The target is a cyclophilin TM1367-like domain-containing protein, or possibly one domain of it: MKVTIRSGTFSWPALIYDTPTGRLIQEALPIKGKANRWGEEIYFFIPVNAPLEMGASELVSRGDLGYWPAGNAFCIFFGPTPISEGEEIRAASPVNVFGSIEGNLEDLRQVKDGAEVIIEKN

The starting design is a 70-residue minibinder: QVTERDVEQGRNTLELVRERLRQMRAYYLANPDMSPAKRRRVLRAYENTREQVREQERKLEELEAELAAQ

A model of the two together, with the target as the first chain:
Amino acid sequence: MKVTIRSGTFSWPALIYDTPTGRLIQEALPIKGKANRWGEEIYFFIPVNAPLEMGASELVSRGDLGYWPAGNAFCIFFGPTPISEGEEIRAASPVNVFGSIEGNLEDLRQVKDGAEVIIEKN
Amino acid sequence: QVTERDVEQGRNTLELVRERLRQMRAYYLANPDMSPAKRRRVLRAYENTREQVREQERKLEELEAELAAQ
């Protein structure tokens, strides 16, 4: 499913995969969250309860959208976190990768703590 | 009205944030030689996570109190 992620004057095209987590997130759209920054990760609470999937991982790729089941968190990974080594991108716990964010990922640096993030269908 | 499901989800959220805080503390303790710049970033992120833990604790306490009053 194609979606748009917005914050302030910025928007990014994104894709939600047809995974169990992805389907639950699709059904909860539109989603509004308040950003939390942790290095080059943005994360926020969502009203979605999904279990950890078999393929869940701590290591992710730039542009991955991850779900952290224990915290009900939507996570956007766009670079190293403080617990990363070198250029690796490491989540604090295993996440379900359920999508990808596209476009100019450098603009994600402008999303500060407390910024509103909106996810909606195109 | 508050349900048992609301409280359960609040507990799950709180555990996520607490686990992140614990992992940050573990990383800090295991890396005593980090650069001053990295040490400052880690400590600032730890403080932000502590505030999130406190927020989730308050939300959970409120949910538990409301459920018990129903």

All structures and binding outcomes here are computed predictions, not measurements.

The binder meets the site with two helices. On the first, R20 lies against target W38, Y43, W68 and A92 and forms a salt bridge with target E41. Nearby, binder L16 covers the target's W68, A70, G71 and A73. The second helix reaches the target strand carrying N36 and W38. Edits always refer to the binder, and each candidate is built on the current lead, initially the starting design.

## Candidate 1

L16I changes the leucine beside target W68, while V42M and A45R replace second-helix residues that graze and rest on target W38, respectively. Is this a downgrade? Yes, a predicted downgrade.

No reliable pose emerges. Arginine may be too large for alanine's spot, though any of the edits could be responsible.

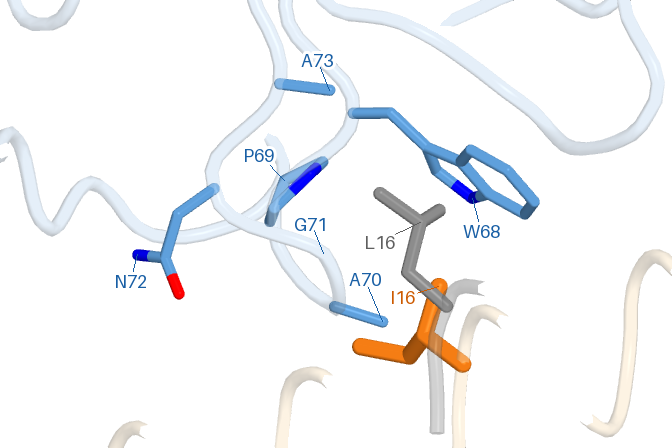
L16I laid onto the earlier pose near target W68 and A70, with the old side chain gray, the new one orange and target residues blue. These views use one predicted model apiece and draw its polar contacts as dashes; some don't hold up in repeat predictions, and the text doesn't count them.

## Candidate 2

L16F enlarges that same leucine, alongside N12D, A45S and Y46S. N12 brushes target A70 and N72, while A45 and, faintly, Y46 touch target W38. How does this candidate fare? Worse, the prediction says.

Its placement is uncertain. The serines may give up useful nonpolar surface beside the tryptophan.

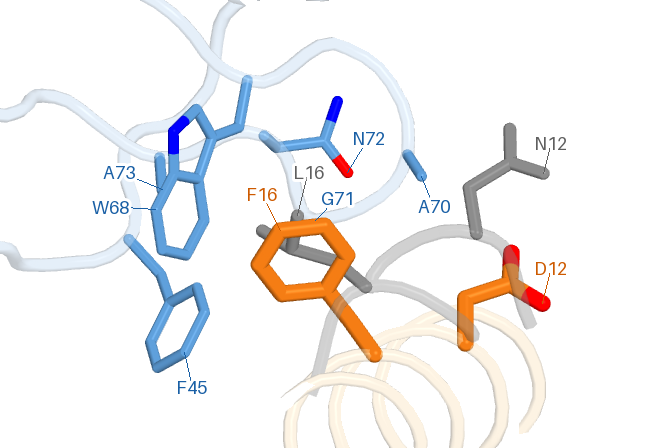
L16F and N12D near target W68, A70 and N72.

## Candidate 3

L16N and R20I alter the residues at target W68, Y27F changes the ring on target I83, and K38Q changes a lysine skimming target P82 and S84. Is this a better binder? No, it is predicted to be poorer.

Again the pose is unresolved. Isoleucine cannot reproduce R20's salt bridge with target E41, a plausible cost.

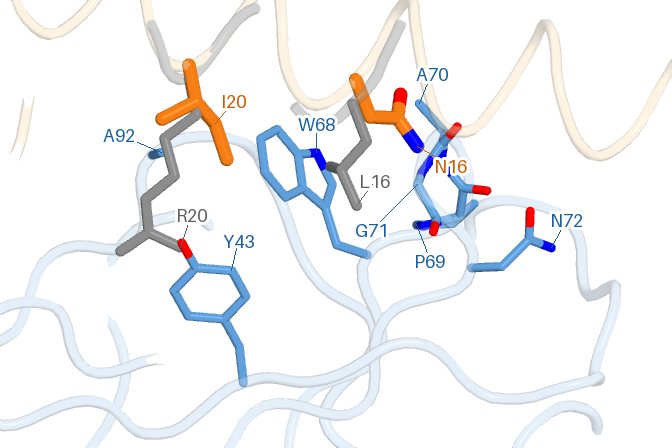
L16N and R20I laid onto the earlier pose near target Y43, W68 and A92.

## Candidate 4

L16H puts a polar ring beside target W68, Q23L removes a hydrogen bond to target S93, and M24A shortens a residue lying on target W38. What does this do to binding? It greatly strengthens predicted binding, and this becomes the current lead.

The pose shifts. H16 nestles against target Y43, F45 and W68 and hydrogen-bonds to the A70 backbone. L23 meets target A92, A24 grazes target P82 and I83, and Y27 gains a hydrogen bond to target E85. Histidine may suit an aromatic patch edged by exposed backbone, but the edits share the credit.

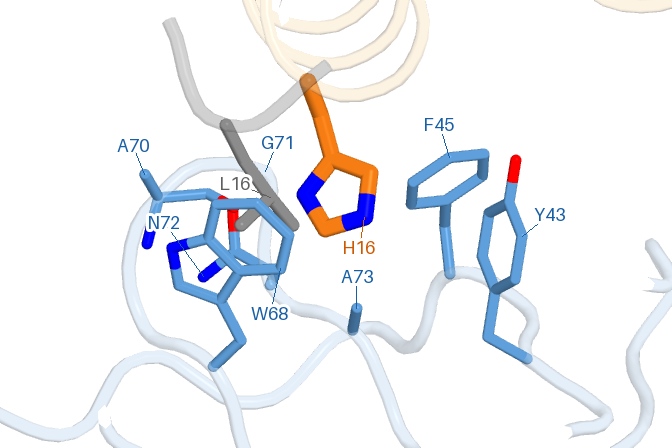
L16H among target Y43, F45, W68 and A70.

## Candidate 5

K38E reverses the charge of a lysine now bonded to the target's S84 backbone, and A45M enlarges an alanine resting on target P82. Harmful or helpful? Very harmful, by the prediction.

No dependable pose results. Glutamate cannot donate lysine's hydrogen bond, and methionine may crowd the loop.

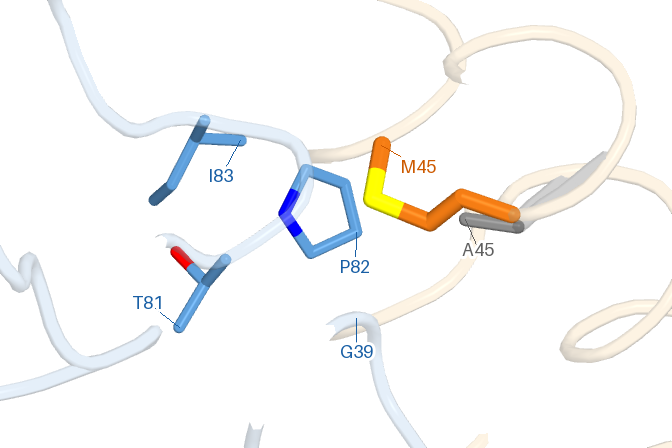
A45M laid onto the earlier pose near target P82 and I83.

## Candidate 6

L23D puts a charge where leucine meets target A92. Q52S shortens a glutamine that hydrogen-bonds to target Y43, D113 and the R37 backbone. Stronger or weaker? Predicted binding is much weaker.

The binder cannot be placed with confidence. Serine probably falls short of glutamine's partners, and aspartate may be costly to bury.

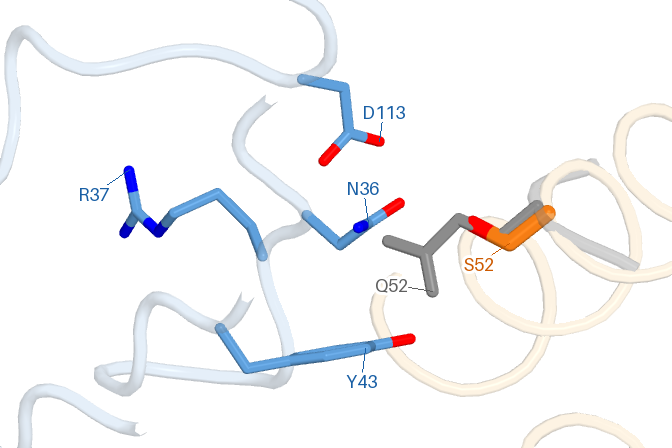
Q52S laid onto the earlier pose near target R37, Y43 and D113.

## Candidate 7

H16F replaces the histidine bonded to target A70, N48M an asparagine bonded to target R37 and D113, and E55R a glutamate grazing target K34. Should this count as a downgrade? Yes, as modelled.

F16 spreads over the aromatic patch, M48 lies against its predecessor's partners, and R55 bonds to target N36 and pairs with D113. The hydrogen bonds lost at 16 and 48 may outweigh these gains.

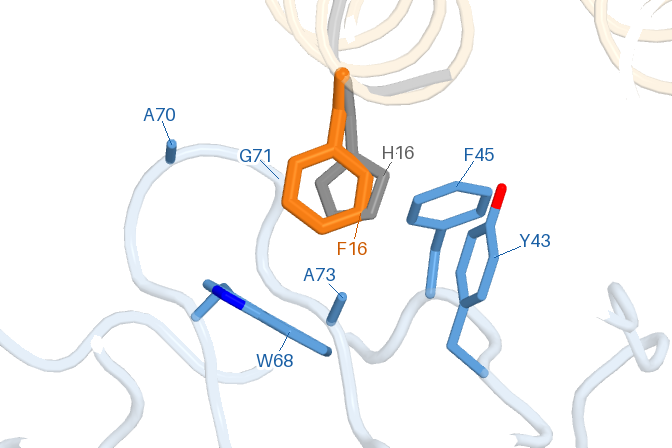
H16F beside target Y43, F45, W68 and A70.

## Candidate 8

A24V and Q56R replace residues with only glancing contacts, the first with target P82 and I83, the second with target F45. How does the pair fare? Better in the prediction, so both edits enter the current lead.

V24 settles against target W38 and P82, and binder T49 gains a hydrogen bond to that tryptophan. R56 finds no steady partner. Valine filling a small gap is a likely explanation, though it is not tested alone.

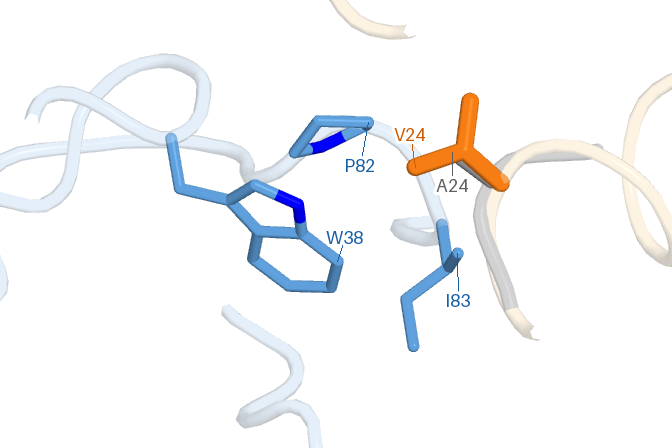
A24V near target W38, P82 and I83.

## Candidate 9

T13N, H16A, E19V and L23Q rework the first helix. T13 touches target F45, H16 sits on the aromatic patch, E19 lies on target W68, and L23 meets target A92. Is this the better binder? Yes, it is predicted to be, and it becomes the current lead.

The pose shifts again. N13 hydrogen-bonds to target N36 and the backbones of K34 and F45. A16 touches target G71, V19 and Q23 lie on target W68, and Q23 regains target S93. On the second helix, R56 now engages target A35, N36 and D113. The smaller residue at 16 may let the helix settle where asparagine can reach the strands.

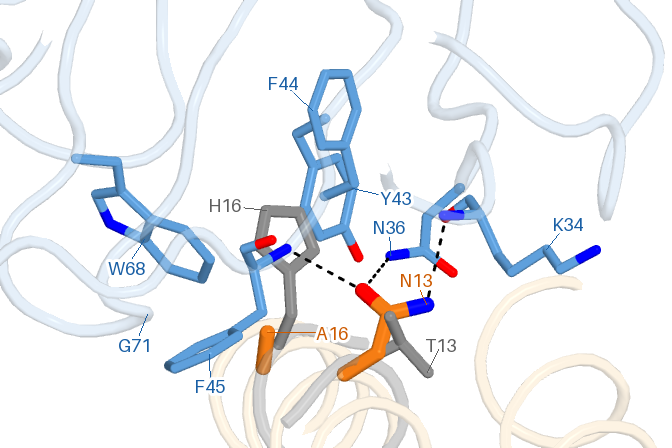
H16A and T13N near target K34, N36, F45 and G71, with the old binder laid onto the new pose.

## Candidate 10

R41S shortens an arginine bonded to the target's S84 backbone, V42A trims a valine grazing target P82 and I83, and D6E changes a residue with no steady contact. What happens to binding? It is predicted to weaken sharply.

S41 bonds to the target's P82 backbone instead, A42 and E6 have no lasting partners, and K38 loses target I83. The grip on this loop seems to loosen.

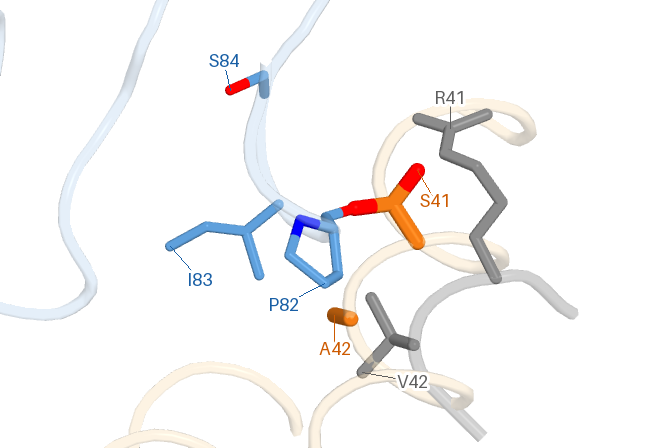
R41S and V42A beside target P82, I83 and S84.

## Candidate 11

K38R changes the lysine holding target I83 and E85, and Q52Y the glutamine bonded to target R37 and D113. V17L enlarges a residue on target N36, while D6Q lies off the interface. Helpful or harmful? Severely harmful, in the model.

No convincing pose appears. Arginine keeps the charge, so shape at 38 or added bulk at 17 and 52 may be the trouble.

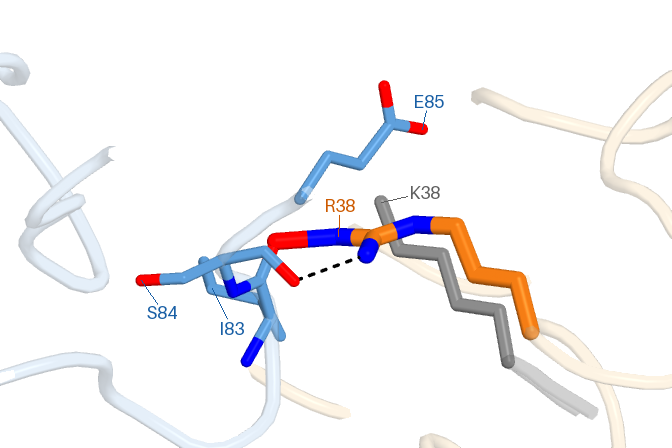
K38R near target I83, S84 and E85.

## Candidate 12

K38Y and Q52R replace those same polar residues, and E55L removes a negative charge near target D113. Is binding stronger or weaker? Far weaker, as computed.

The binder shifts, with Y38 bonding to the target's I46 backbone, R52 to its A92 backbone, and L55 left without a partner. Any relief from repulsion seems outweighed by losing the original anchors.

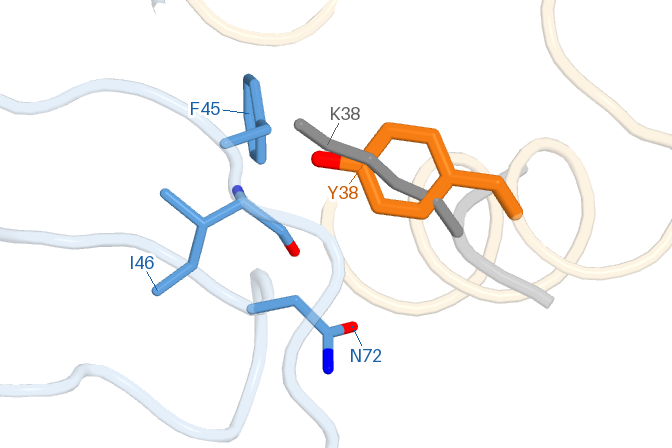
K38Y near target F45, I46 and N72, with the old binder laid onto the new pose.

## Candidate 13

Q9P replaces a glutamine bonded to the target's K32 backbone, and Q52E makes the partner of target D113 acidic. Is this a downgrade? Yes, a large predicted one.

P9 makes no steady contact, E52 faces the like charge of target D113, and R56 loses its salt bridge there. Repulsion is a likely cause, and proline may also disturb the helix.

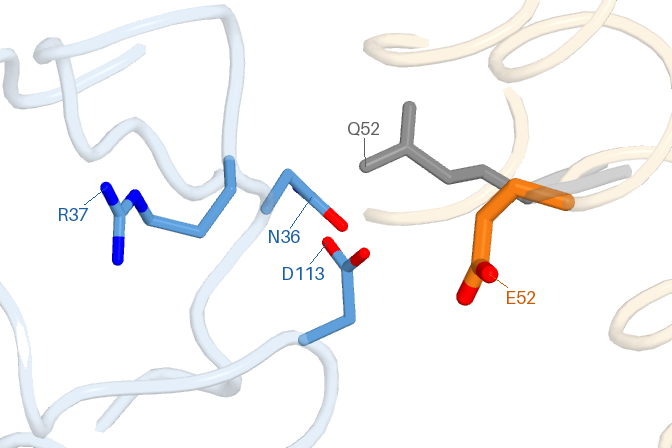
Q52E near target N36, R37 and D113.

## Candidate 14

V17L and V19F enlarge the valines on target N36 and W68, and Q52H replaces the glutamine linking target R37 and D113. How does this one fare? Much worse, according to the prediction.

F19 extends to target A92 and S93, but L17 leaves target N36, and H52 keeps only target D113. Histidine apparently cannot bridge as glutamine does.

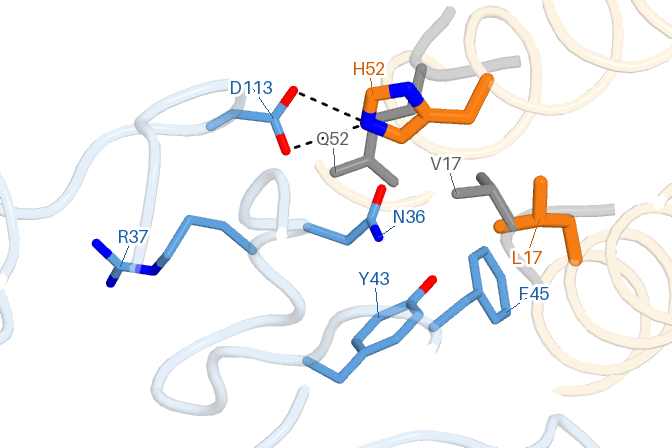
Q52H and V17L near target N36, R37 and D113.

## Candidate 15

V19F, at target W68, is joined by K38H, R41Q and V42M, whose original residues face the target's P82–E85 loop. Is this a better binder? No, a far poorer one is predicted.

F19 again broadens its contact and M42 grazes target P82, but H38 and Q41 hold nothing steadily. The pose shifts, and Q9 and N13 lose backbone bonds. Releasing the loop may unsettle the whole interface.

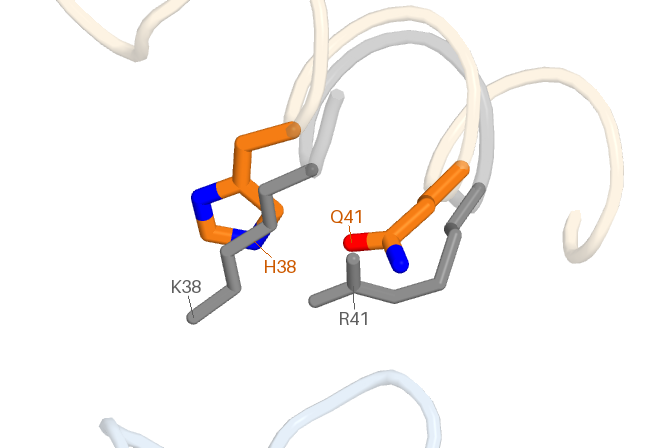
K38H and R41Q with the old binder laid onto the new pose, and no target residue close enough to draw.

## Candidate 16

N13S shortens the asparagine bonded to target K34, N36 and F45. N12R, A16L and V42L enlarge residues at target F45, G71 and the P82 loop, respectively. What does that do to binding? It greatly weakens modelled binding.

R12 stays on target F45, L42 grazes target I83, and L16 covers the aromatic patch, yet S13 only brushes target N36. More nonpolar contact seemingly cannot replace asparagine's hydrogen bonds.

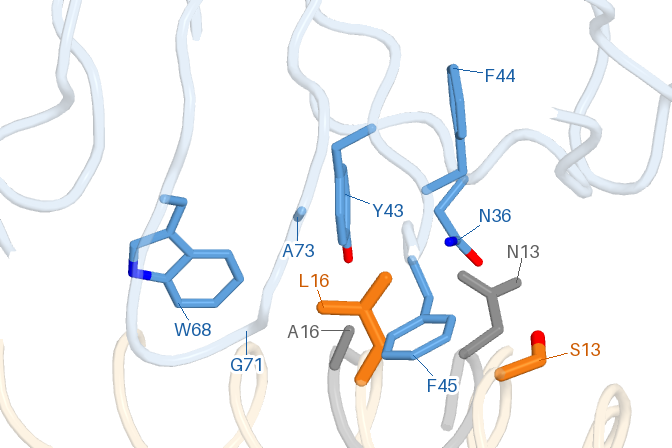
A16L and N13S near target N36, Y43, F45 and W68.

## Candidate 17

Q9D, N13L and Q52I replace amides that bond to the target backbone at K32, at K34 and F45, and at R37, respectively. Harmful or helpful? Strongly harmful, the prediction suggests.

No trustworthy pose is found. Leucine and isoleucine side chains cannot hydrogen-bond, which probably leaves the target's polar groups unsatisfied.

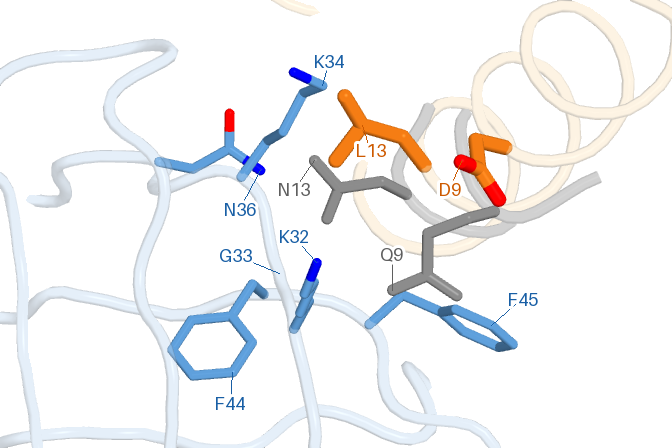
N13L and Q9D near target K32, K34, N36 and F45.

## Candidate 18

Q23N shortens the residue touching target W68 and S93, while K38Q and R41Y replace the basic residues holding target I83, S84 and E85. Stronger or weaker? Much weaker binding is expected.

The binder adopts a different pose. Y41 occupies the target's W38, Y43 and W68 patch, Q38 drifts toward target R37, and N23 has no steady partner. Losing the loop anchors may permit this rearrangement.

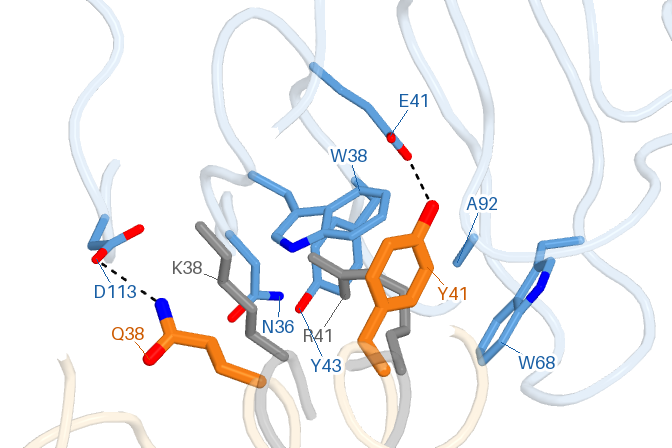
R41Y and K38Q near target W38, E41, Y43 and W68, with the old binder laid onto the new pose.

## Candidate 19

Q9E changes the glutamine at target K32, while K38E and R56M replace the salt-bridge partners of target E85 and D113. Is this a downgrade? Yes, a steep one in the prediction.

E9 only skims target K32, M56 brushes target N36, and E38 meets the like charge of target E85. Losing both charge pairings probably explains much of the drop.

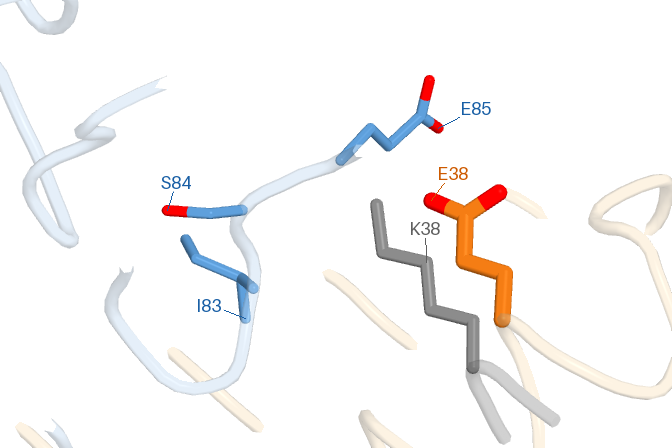
K38E beside target I83, S84 and E85.

## What the predictions favor

Candidate 9 is the best design overall, with a confidently modelled interface and far better predicted binding than the start. It carries T13N, L16A, E19V, M24V and Q56R, with position 23 back at glutamine: QVTERDVEQGRNNLEAVRVRLRQVRAYYLANPDMSPAKRRRVLRAYENTREQVRERERKLEELEAELAAQ

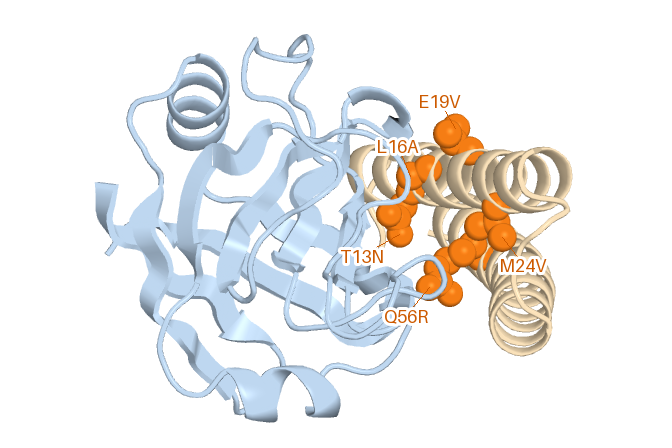
The final complex, with the target pale blue, the binder pale orange and side chains that differ from the start as orange spheres.

Because edits always came in groups, the preferences at single positions are inferences. At the center, the predictions favor R20 lying across target W38, Y43 and W68 and pairing with E41. Around it they favor compact nonpolar residues at binder positions 16, 17, 19, 24 and 45, with Q23 reaching target S93 and Y27 resting on target I83.

Along the target's strands, they favor amides that bond to exposed backbone: Q9, N13 and Q52. Every candidate that replaces Q52 is predicted to bind far worse. They also favor long, positive side chains, with K38 and R41 holding the target's I83–E85 loop and R56 pairing with target D113.

The predictions argue against acidic residues at 38 or 52, shortening the polar anchors, and trading hydrogen bonds for extra nonpolar bulk.